Target, an HPt domain-containing protein from Clostridium (possibly a single domain of it): MNFNCKYDIIGFSTDLGLSIKEISELYYELINELNLALLELKTLVDGQDYTKIQNIIHNIKGVSGNYRINDIYNETTRINDLLSSNDYSTLKKDLTNLFAICIDAQNEIRFFFEQALKIKLLI

Starting binder, a 117-residue nanobody: QLQLVESGGGLVQAGGSLRLSCTASGSYDLLGWFRQGPGKEREFVAYINLRWGRSYYADSVKGRFTISRDNAKNTLYLQMNSLKSEDTAVYYCAAVRFGIGSSSRVWGKGTRVTVSS

Predicted complex (target, then binder):
């Protein structure tokens, strides 16, 4: 298990003046909201409601940028640009890839806090 | 220049209640309260995430303090019940705006709360 995280959680904590424990609540809230958005996207992936899909993608982009989850932010930006150009040719594949990226991000975030808070408790 | 203005501080007996207010207009991602007791570093009290409306509290105040927002008045509140002498502090309102790769935080000037035994 790696204590370091590919996302800038420590920098976010420092900039907000919140402890790692306090920041963890913001990230757990993000993970819960992200899972709700992904569930909704899964109900839409085989359809043609591109406007609804884009609204959800835009929301995920915004929150991932705010929480410094750069790989989700980059992928949702790319998908949003394609949707804005009415290019749906790779959409199902792109959404499937986004689901995988989001699962990995959640695991990375969870493992960071489990290690950081466990280490803090041993002090 | 944006400023946060706290009010509602004062002297109160232990076990009493007080409600703090903070006027904060504009677009922020978190609103919250911090406090600084005599000879101590500033510490977190409570925040509310404005996107989802969820509140979080420091363990020392959980169950006694309630944070809330009146969007129509652009006002953040802290209801403080069952006050203890250790709650004596200057209370600061804080507003945070998230940004990609950066964030900013604005502090109020503070309001003093003194809890007497």
């Amino acid at each position: 298990m790696n204590f370091n995280c590919k996302y800038d959680i420590i920098g976010f904590s420092t900039d907000l003046g919140l402890s790692i424990k306090e920041i963890s609540e913001l990230y757990y809230e993000l993970i819960n909201e992200l899972n709700l958005a992904l569930l909704e996207l899964k109900t839409l992936v085989d359809g043609q409601d591109y406007t609804k899909i884009q609204n959800i993608i835009h929301n995920i982009k915004g929150v991932s940028g705010n929480y410094r989850i750069n790989d989700i932010y980059n992928e949702t930006t790319r998908i949003n640009d394609l949707l804005s150009s009415n290019d749906y040719s790779t959409l199902k594949k792109d959404l499937t890839n986004l689901f995988a990226i989001c699962i990995d991000a959640q695991n990375e975030i969870r493992f960071f806090f489990e290690q950081a808070l466990k280490i803090k408790l041993l002090i | 220049q944006l400023q946060l203005v706290e009010s509602g501080g004062g002297l109160v007996q232990a076990g009493g209640s007080l409600r703090l207010s903070c006027t904060a207009s504009g677009s922020y991602d978190l609103l919250g309260w911090f406090r600084q007791g005599p000879g101590k570093e500033r510490e977190f009290v409570a925040y509310i995430n404005l996107r989802w409306g969820r509140s979080y509290y420091a363990d020392s105040v959980k169950g006694r303090f309630t944070i809330s927002r009146d969007n129509a008045k652009n006002t953040l509140y802290l209801q403080m019940n069952s006050l203890k002498s250790e709650d004596t502090a200057v209370y600061y309102c804080a507003a945070v705006r998230f940004g990609i790769g950066s964030s900013s935080r604005v502090w109020g000037k503070g309001t003093r709360v003194t809890v007497s035994s």

The site is mostly helical. It offers a hydrophobic surface that includes target Phe12, Leu16, Leu18, Leu26, Leu30, Val63 and Tyr67, alongside the acidic Glu22, Glu25, Glu29 and Glu33.

All structures and outcomes here are computed, and none has been measured. Each trial mutates the best binder so far, called the reference. Numbering runs sequentially along each chain and follows no antibody scheme.

## Trial 1: Trp52 and Phe98

Q: Binder Trp52 rests against target Glu29, Leu30, Glu33, Val63 and Tyr67, and binder Phe98 against target Phe12, Leu16, Asn66 and Tyr67. Is predicted binding better after p.Trp52Lys and p.Phe98Trp, or not?

A: Not. It's far worse, and the binder can't be placed reliably. A charge among hydrophobic residues or an oversized ring could be responsible.

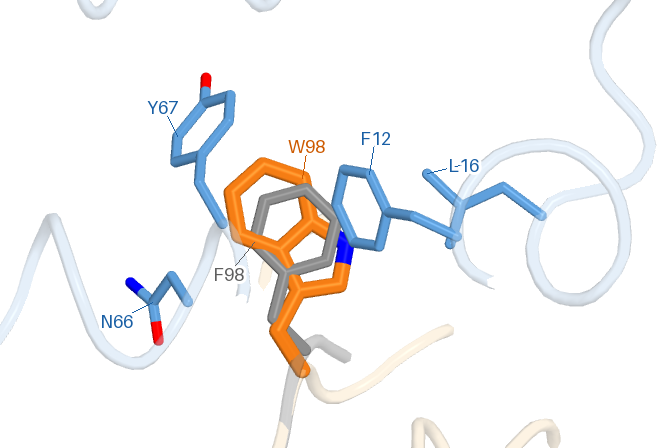
The p.Phe98Trp mutation, old side chain gray and new one orange, with target Phe12, Leu16, Asn66 and Tyr67 in blue. Throughout, dashed lines are the polar contacts of just the one model drawn; the description keeps to bonds found in a majority of the models.

## Trial 2: Phe98 and Ile100

Q: Binder Phe98 occupies the patch around target Phe12, while binder Ile100 touches target Gly65 and Tyr73. Is the variant with p.Phe98Leu and p.Ile100Pro a predicted improvement over the reference?

A: Yes, an improvement, and it becomes the reference. Leu98 keeps target Phe12 and Asn66, and Pro100 keeps target Tyr73. Proline may stiffen the loop while leucine supplies enough hydrophobic surface, but neither can be credited alone.

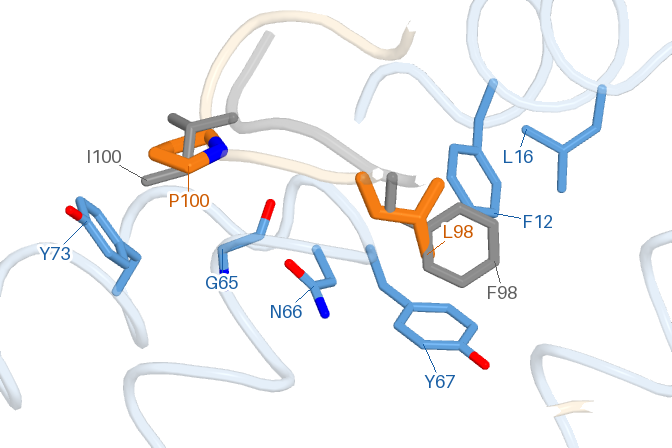
Mutations p.Phe98Leu and p.Ile100Pro, with target Phe12, Leu16, Gly65, Asn66, Tyr67 and Tyr73.

## Trial 3: Tyr47

Q: Binder Tyr47 touches target Leu18 and hydrogen-bonds to the backbone of target Leu16. Is p.Tyr47Arg tolerated without loss of predicted affinity?

A: No, the loss is large, and no trustworthy complex emerges. A flexible, charged side chain is probably a poor substitute for a ring lying against leucine.

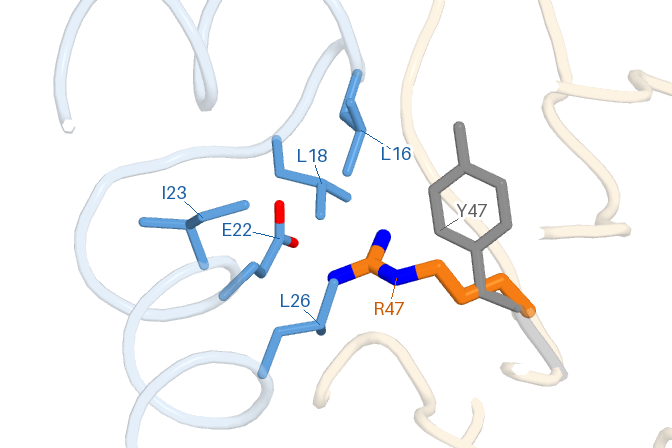
The p.Tyr47Arg variant laid onto the earlier pose, with target Leu16, Leu18, Glu22 and Leu26.

## Trial 4: Arg54

Q: Binder Arg54 leans on target Glu29 and forms a salt bridge with it. Is modelled binding better after p.Arg54Lys, or not?

A: Better, yes, and the mutation is carried forward. Lys54 still touches Glu29, though without the salt bridge in this model. Binder Tyr47 regains its starting contact with target Leu26 and moves its backbone hydrogen bond from target Leu16 to Glu22. These shifts don't clearly explain the gain.

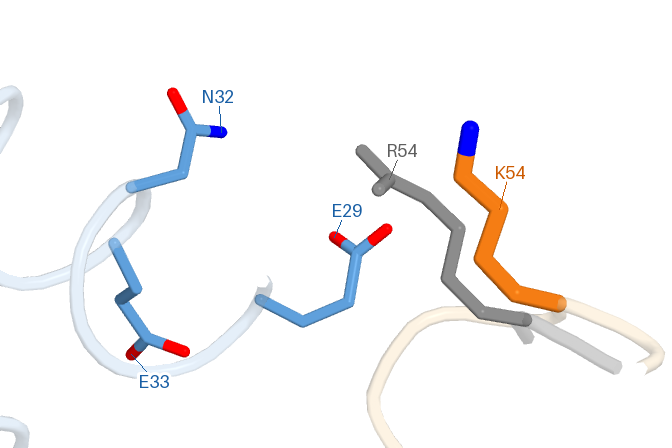
The p.Arg54Lys mutation beside target Glu29, Asn32 and Glu33.

## Trial 5: Tyr47 and Arg105

Q: Binder Tyr47 touches target Leu18 and Leu26 and bonds to the Glu22 backbone, while binder Arg105 bonds to the backbone of target Leu16. Is p.Tyr47Trp with p.Arg105Thr a predicted improvement?

A: No, it's a big step backward. Trp47 keeps the leucine contacts without the hydrogen bond, and Thr105 only grazes target Asp15 and Leu16. Losing either backbone bond could matter.

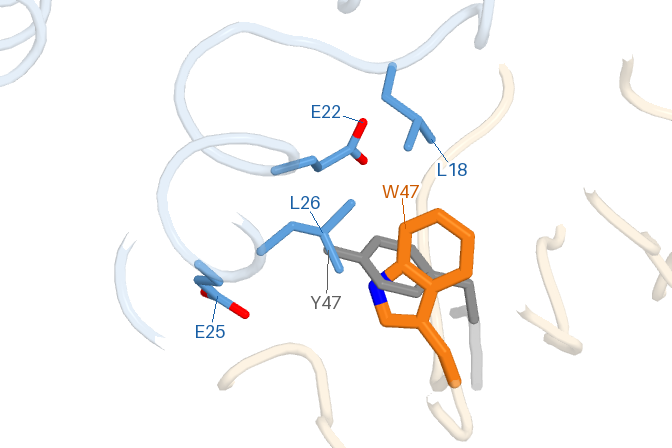
The p.Tyr47Trp mutation with target Leu18, Glu22, Glu25 and Leu26.

## Trial 6: Asp29 and Arg105

Q: Binder Asp29 just brushes target Asn66, and binder Arg105 hydrogen-bonds to the target Leu16 backbone. Are p.Asp29Gly and p.Arg105Phe tolerated without loss of computed affinity?

A: No, it falls sharply, and the binder's position becomes uncertain. Phenylalanine's side chain cannot donate that hydrogen bond, and glycine may loosen its loop, so either could contribute.

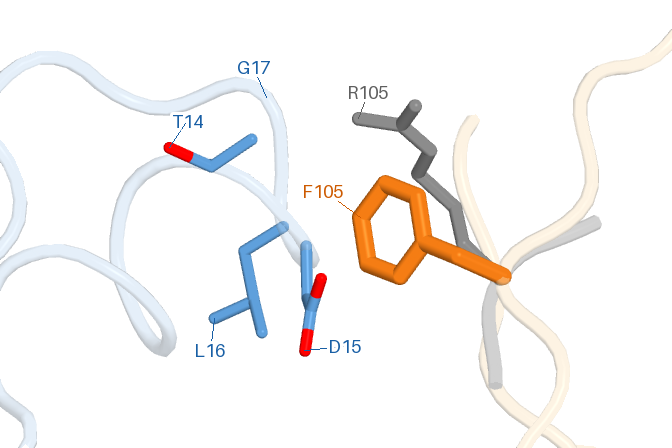
The p.Arg105Phe mutation laid onto the earlier pose, with target Thr14, Asp15, Leu16 and Gly17.

## Trial 7: Tyr47 and Val96

Q: Binder Tyr47 contacts target Leu18, Glu22 and Leu26, and binder Val96 sits against target Leu16. Is predicted binding better after p.Tyr47Arg and p.Val96Ser, or not?

A: Not. It's much worse. The binder shifts, with Arg47 touching target Leu26 and forming a salt bridge to Glu29. Ser96 hardly reaches target Leu16, and binder Phe44 leaves target Leu18 and Glu22. The new charge pair apparently can't repay the lost hydrophobic packing.

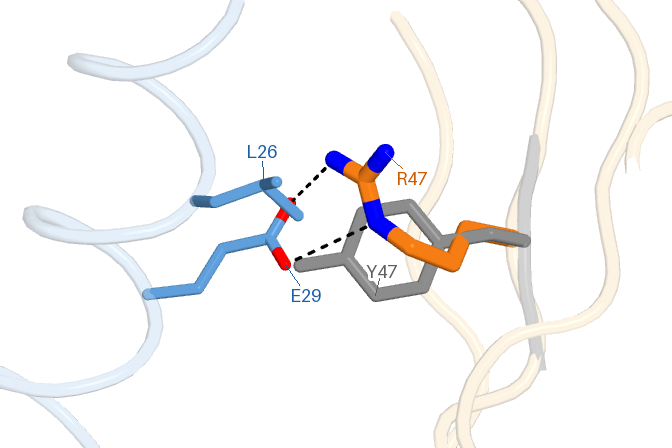
The p.Tyr47Arg mutation with target Leu26 and Glu29, the old binder laid onto the new pose.

## Trial 8: Asp29 and Leu98

Q: Binder Asp29 skims target Asn66, and in the current reference binder Leu98 reaches target Phe12, Leu16, Asn66 and Tyr67. Is p.Asp29Ser with p.Leu98Ile an improvement in modelled binding?

A: No, it's a step backward. Ser29 makes no consistent contact, Ile98 loses target Tyr67, and binder Pro100 loses target Tyr73. Isoleucine branches closer to the backbone and may fit less well, though its effect isn't isolated.

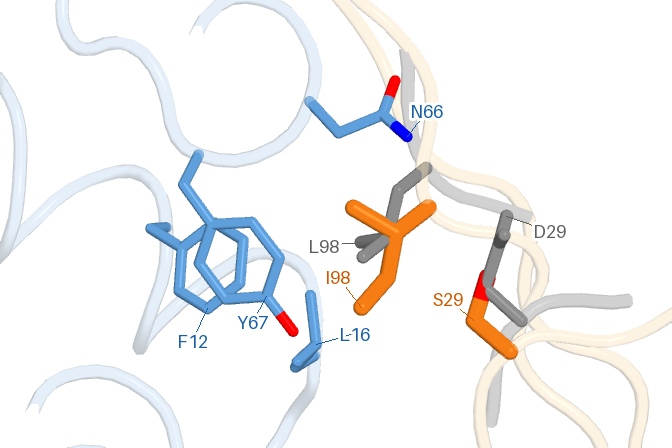
Mutations p.Leu98Ile and p.Asp29Ser, with target Phe12, Leu16, Asn66 and Tyr67.

## Trial 9: Trp52 and Ser102

Q: Binder Trp52 covers target Leu26, Glu29, Leu30, Val63 and Tyr67 and hydrogen-bonds to Glu33. Binder Ser102 scarcely meets target Arg68. Are p.Trp52Ile and p.Ser102Tyr tolerated without loss of predicted affinity?

A: No, a great deal is lost. Ile52 retains only target Glu29, while Tyr102 stays marginal. The contacts point toward the missing tryptophan, but this pair alone can't establish that.

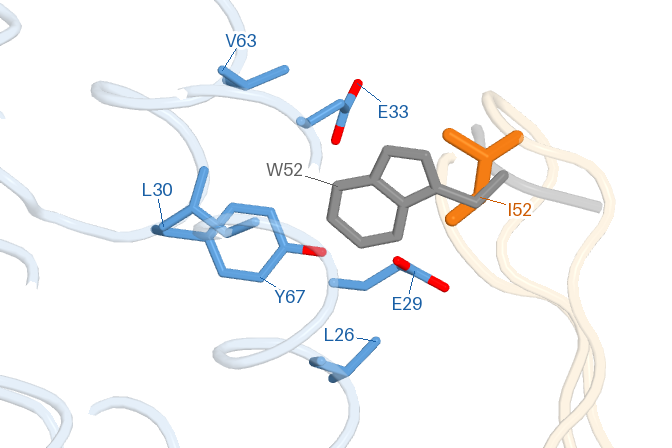
The p.Trp52Ile mutation with target Leu26, Glu29, Leu30, Glu33, Val63 and Tyr67.

## Trial 10: Lys54 and Pro100

Q: Binder Lys54 touches target Glu29, and binder Pro100 lies against target Gly65 and Tyr73. Is computed binding better after p.Lys54Tyr and p.Pro100Asp, or not?

A: Not. It's far worse. Tyr54 keeps the Glu29 contact, but Asp100 has no lasting hold on the target. Trading a rigid, nonpolar ring for a carboxylate that prefers water is a plausible cause.

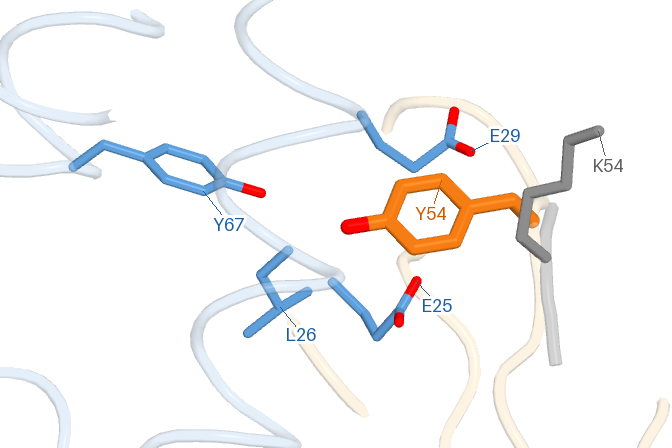
The p.Lys54Tyr mutation with target Glu25, Leu26, Glu29 and Tyr67.

## Trial 11: Lys54

Q: Binder Lys54 still rests on target Glu29. Is p.Lys54Tyr alone a predicted improvement over the reference?

A: No, it's on par, so lysine stays. Tyr54 touches target Glu29 and Glu33 and hydrogen-bonds to the latter, while binder Leu30 and Tyr47 lose target Leu26. The gains and losses may cancel. This also implicates p.Pro100Asp in the previous trial's drop.

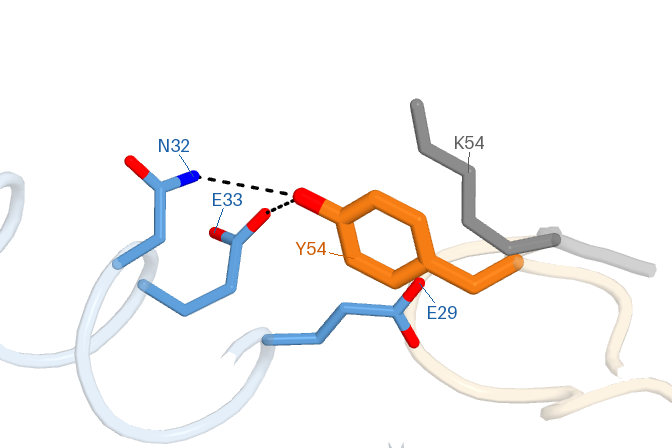
The p.Lys54Tyr mutation beside target Glu29, Asn32 and Glu33.

## Trial 12: Trp52

Q: Binder Trp52 spans from target Leu26, Glu29, Leu30 and Glu33 across to Val63 and Tyr67. Is p.Trp52Gly tolerated without loss of modelled affinity?

A: No, it drops steeply. Gly52 makes no stable contact, and binder Asn49 and Leu98 both lose target Tyr67. The indole ring seems both to cover this surface and to help seat other binder residues.

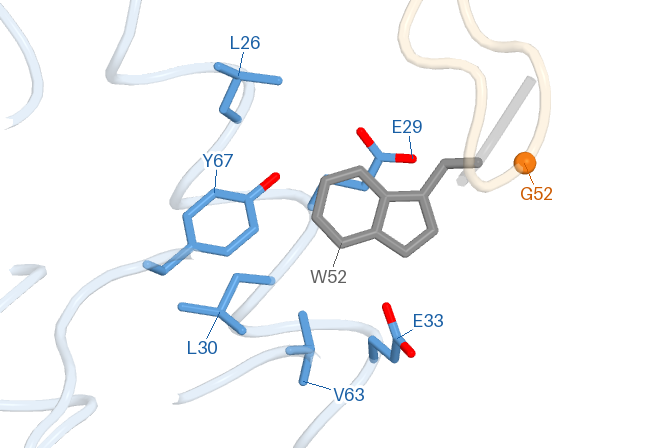
The p.Trp52Gly mutation with target Leu26, Glu29, Leu30, Glu33, Val63 and Tyr67.

## Trial 13: Asn49 and Gly101

Q: Binder Asn49 touches target Leu26 and hydrogen-bonds to Tyr67, while binder Gly101 grazes target Gly65. Is predicted binding better after p.Asn49Ser and p.Gly101Glu, or not?

A: Better, yes, and both join the reference. Yet Ser49 only brushes target Leu26, and Glu101 has no consistent partner, so the contacts don't explain the gain.

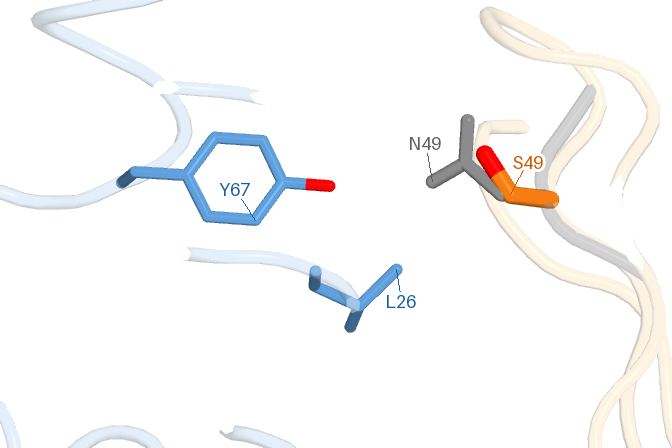
The p.Asn49Ser mutation beside target Leu26 and Tyr67.

## Trial 14: Lys54 and Arg105

Q: Binder Lys54 now forms a salt bridge with target Glu29. Binder Arg105 lies against target Leu16 and bonds to its backbone. Is p.Lys54Pro with p.Arg105Thr an improvement in computed binding?

A: No, it's a major step backward, with no dependable placement of the binder. Proline may distort the local backbone, and threonine is probably too short to replace arginine. Their effects can't be separated here.

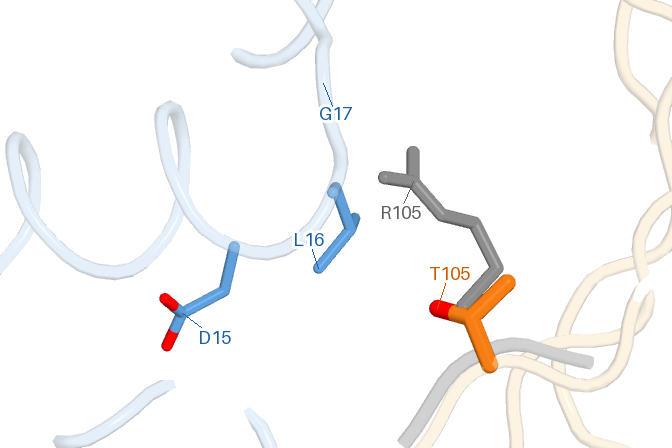
The p.Arg105Thr mutation laid onto the earlier pose, with target Asp15, Leu16 and Gly17.

## Trial 15: Trp52

Q: Binder Trp52 still covers the patch around target Leu30 and Val63 and bonds to Glu33. Is p.Trp52Leu tolerated without loss of predicted affinity?

A: No, the loss is severe. Leu52 makes only glancing contact with target Glu29, Glu33 and Tyr67. Being hydrophobic appears insufficient, as leucine lacks both the indole's breadth and its hydrogen-bond donor.

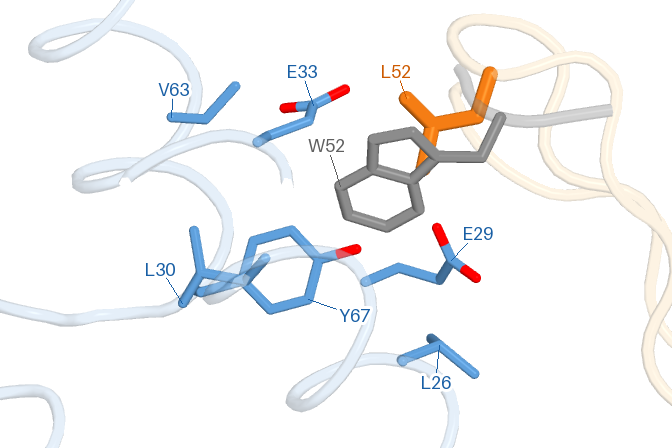
The p.Trp52Leu mutation with target Leu26, Glu29, Leu30, Glu33, Val63 and Tyr67.

## Trial 16: Glu101

Q: Binder Glu101 has no regular partner on the target. Is modelled binding better after p.Glu101Gly, or not?

A: Not better. It's about unchanged, and the reference keeps Glu101. Gly101 finds no partner either. Since this reversal leaves Ser49 in place, p.Asn49Ser probably accounts for the gain in trial 13.

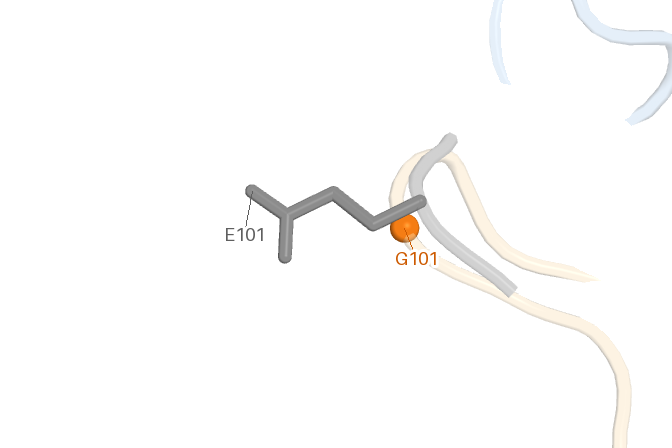
The p.Glu101Gly mutation, with no target residue near enough to draw.

## Trial 17: Trp52

Q: Binder Trp52 contacts target Leu26, Glu29, Leu30, Glu33, Val63 and Tyr67. Is p.Trp52Ile by itself a predicted improvement?

A: No, it's a long step backward. Ile52 again holds only target Glu29, likely because it is too small to span the patch. This mutation alone could therefore explain trial 9.

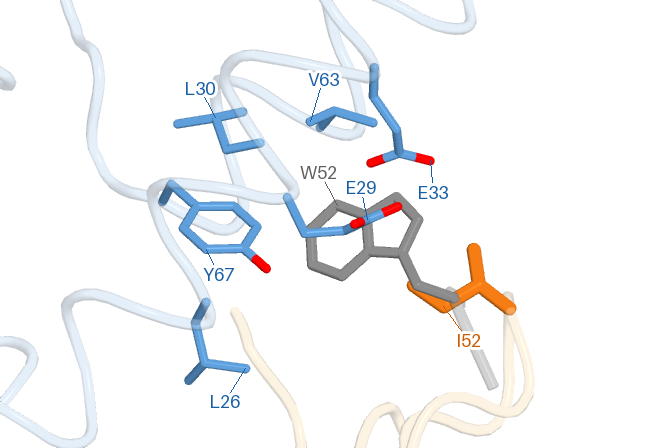
The single p.Trp52Ile mutation with target Leu26, Glu29, Leu30, Glu33, Val63 and Tyr67.

## Trial 18: Leu98 and Pro100

Q: Binder Leu98 nestles among target Phe12, Leu16, Asn66 and Tyr67, and binder Pro100 meets target Gly65 and Tyr73. Are p.Leu98Lys and p.Pro100Ile tolerated without loss of computed affinity?

A: No, it falls heavily, and no convincing complex is predicted. Because the starting binder docks with Ile100, the likelier cause is lysine's charge in a largely hydrophobic patch, though it isn't tested alone.

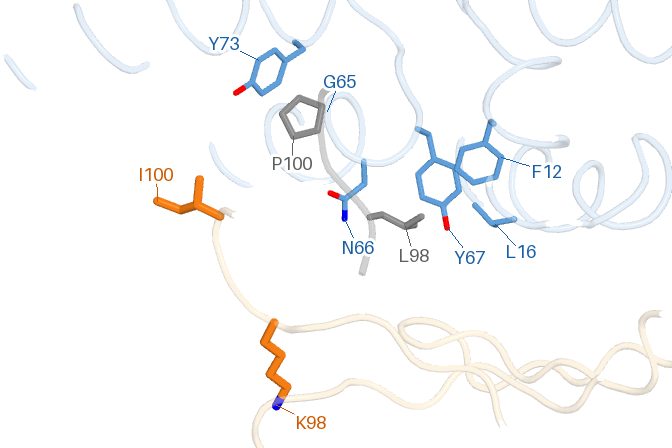
Mutations p.Leu98Lys and p.Pro100Ile laid onto the earlier pose, with target Phe12, Leu16, Gly65, Asn66, Tyr67 and Tyr73.

## The resulting design

The best design overall is the one from trial 13: QLQLVESGGGLVQAGGSLRLSCTASGSYDLLGWFRQGPGKEREFVAYISLRWGKSYYADSVKGRFTISRDNAKNTLYLQMNSLKSEDTAVYYCAAVRLGPESSSRVWGKGTRVTVSS

It carries p.Asn49Ser, p.Arg54Lys, p.Phe98Leu, p.Ile100Pro and p.Gly101Glu. Its predicted binding is far better than the starting binder's, and its interface is modelled with confidence.

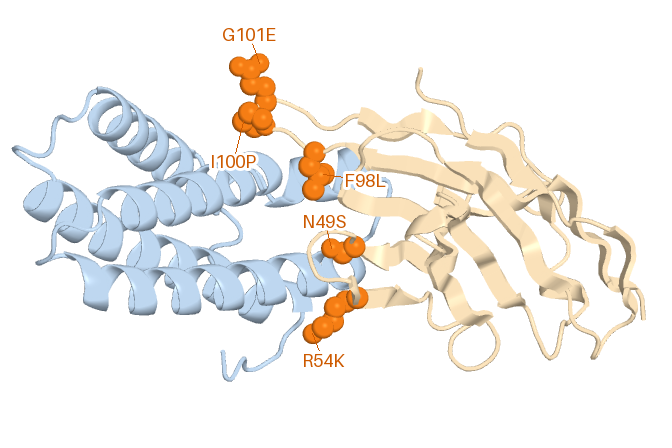
The whole final complex, target pale blue and binder pale orange, with side chains that differ from the start as orange spheres.

## What this target wants

The predictions most clearly favor tryptophan at binder position 52, where it covers target Leu26, Leu30, Val63 and Tyr67 and hydrogen-bonds to Glu33. Binder Tyr47 similarly combines packing, against target Leu18 and Leu26, with a backbone hydrogen bond.

On the evidence of paired mutations, they also favor binder Leu98 in the patch around target Phe12, Pro100 against target Gly65 and Tyr73, and the long Arg105 reaching the target Leu16 backbone. Small serine is preferred to asparagine at binder position 49. There is more freedom at 54, where lysine beats arginine and tyrosine does about as well as lysine, and at 101, where glutamate and glycine are comparable.

The predictions argue against shrinking binder Trp52 or placing charges on hydrophobic contacts, as with arginine at 47 and probably lysine at 98 or aspartate at 100. Despite the site's many glutamates, they favor keeping well-fitted nonpolar packing and backbone hydrogen bonds over trading them for a salt bridge.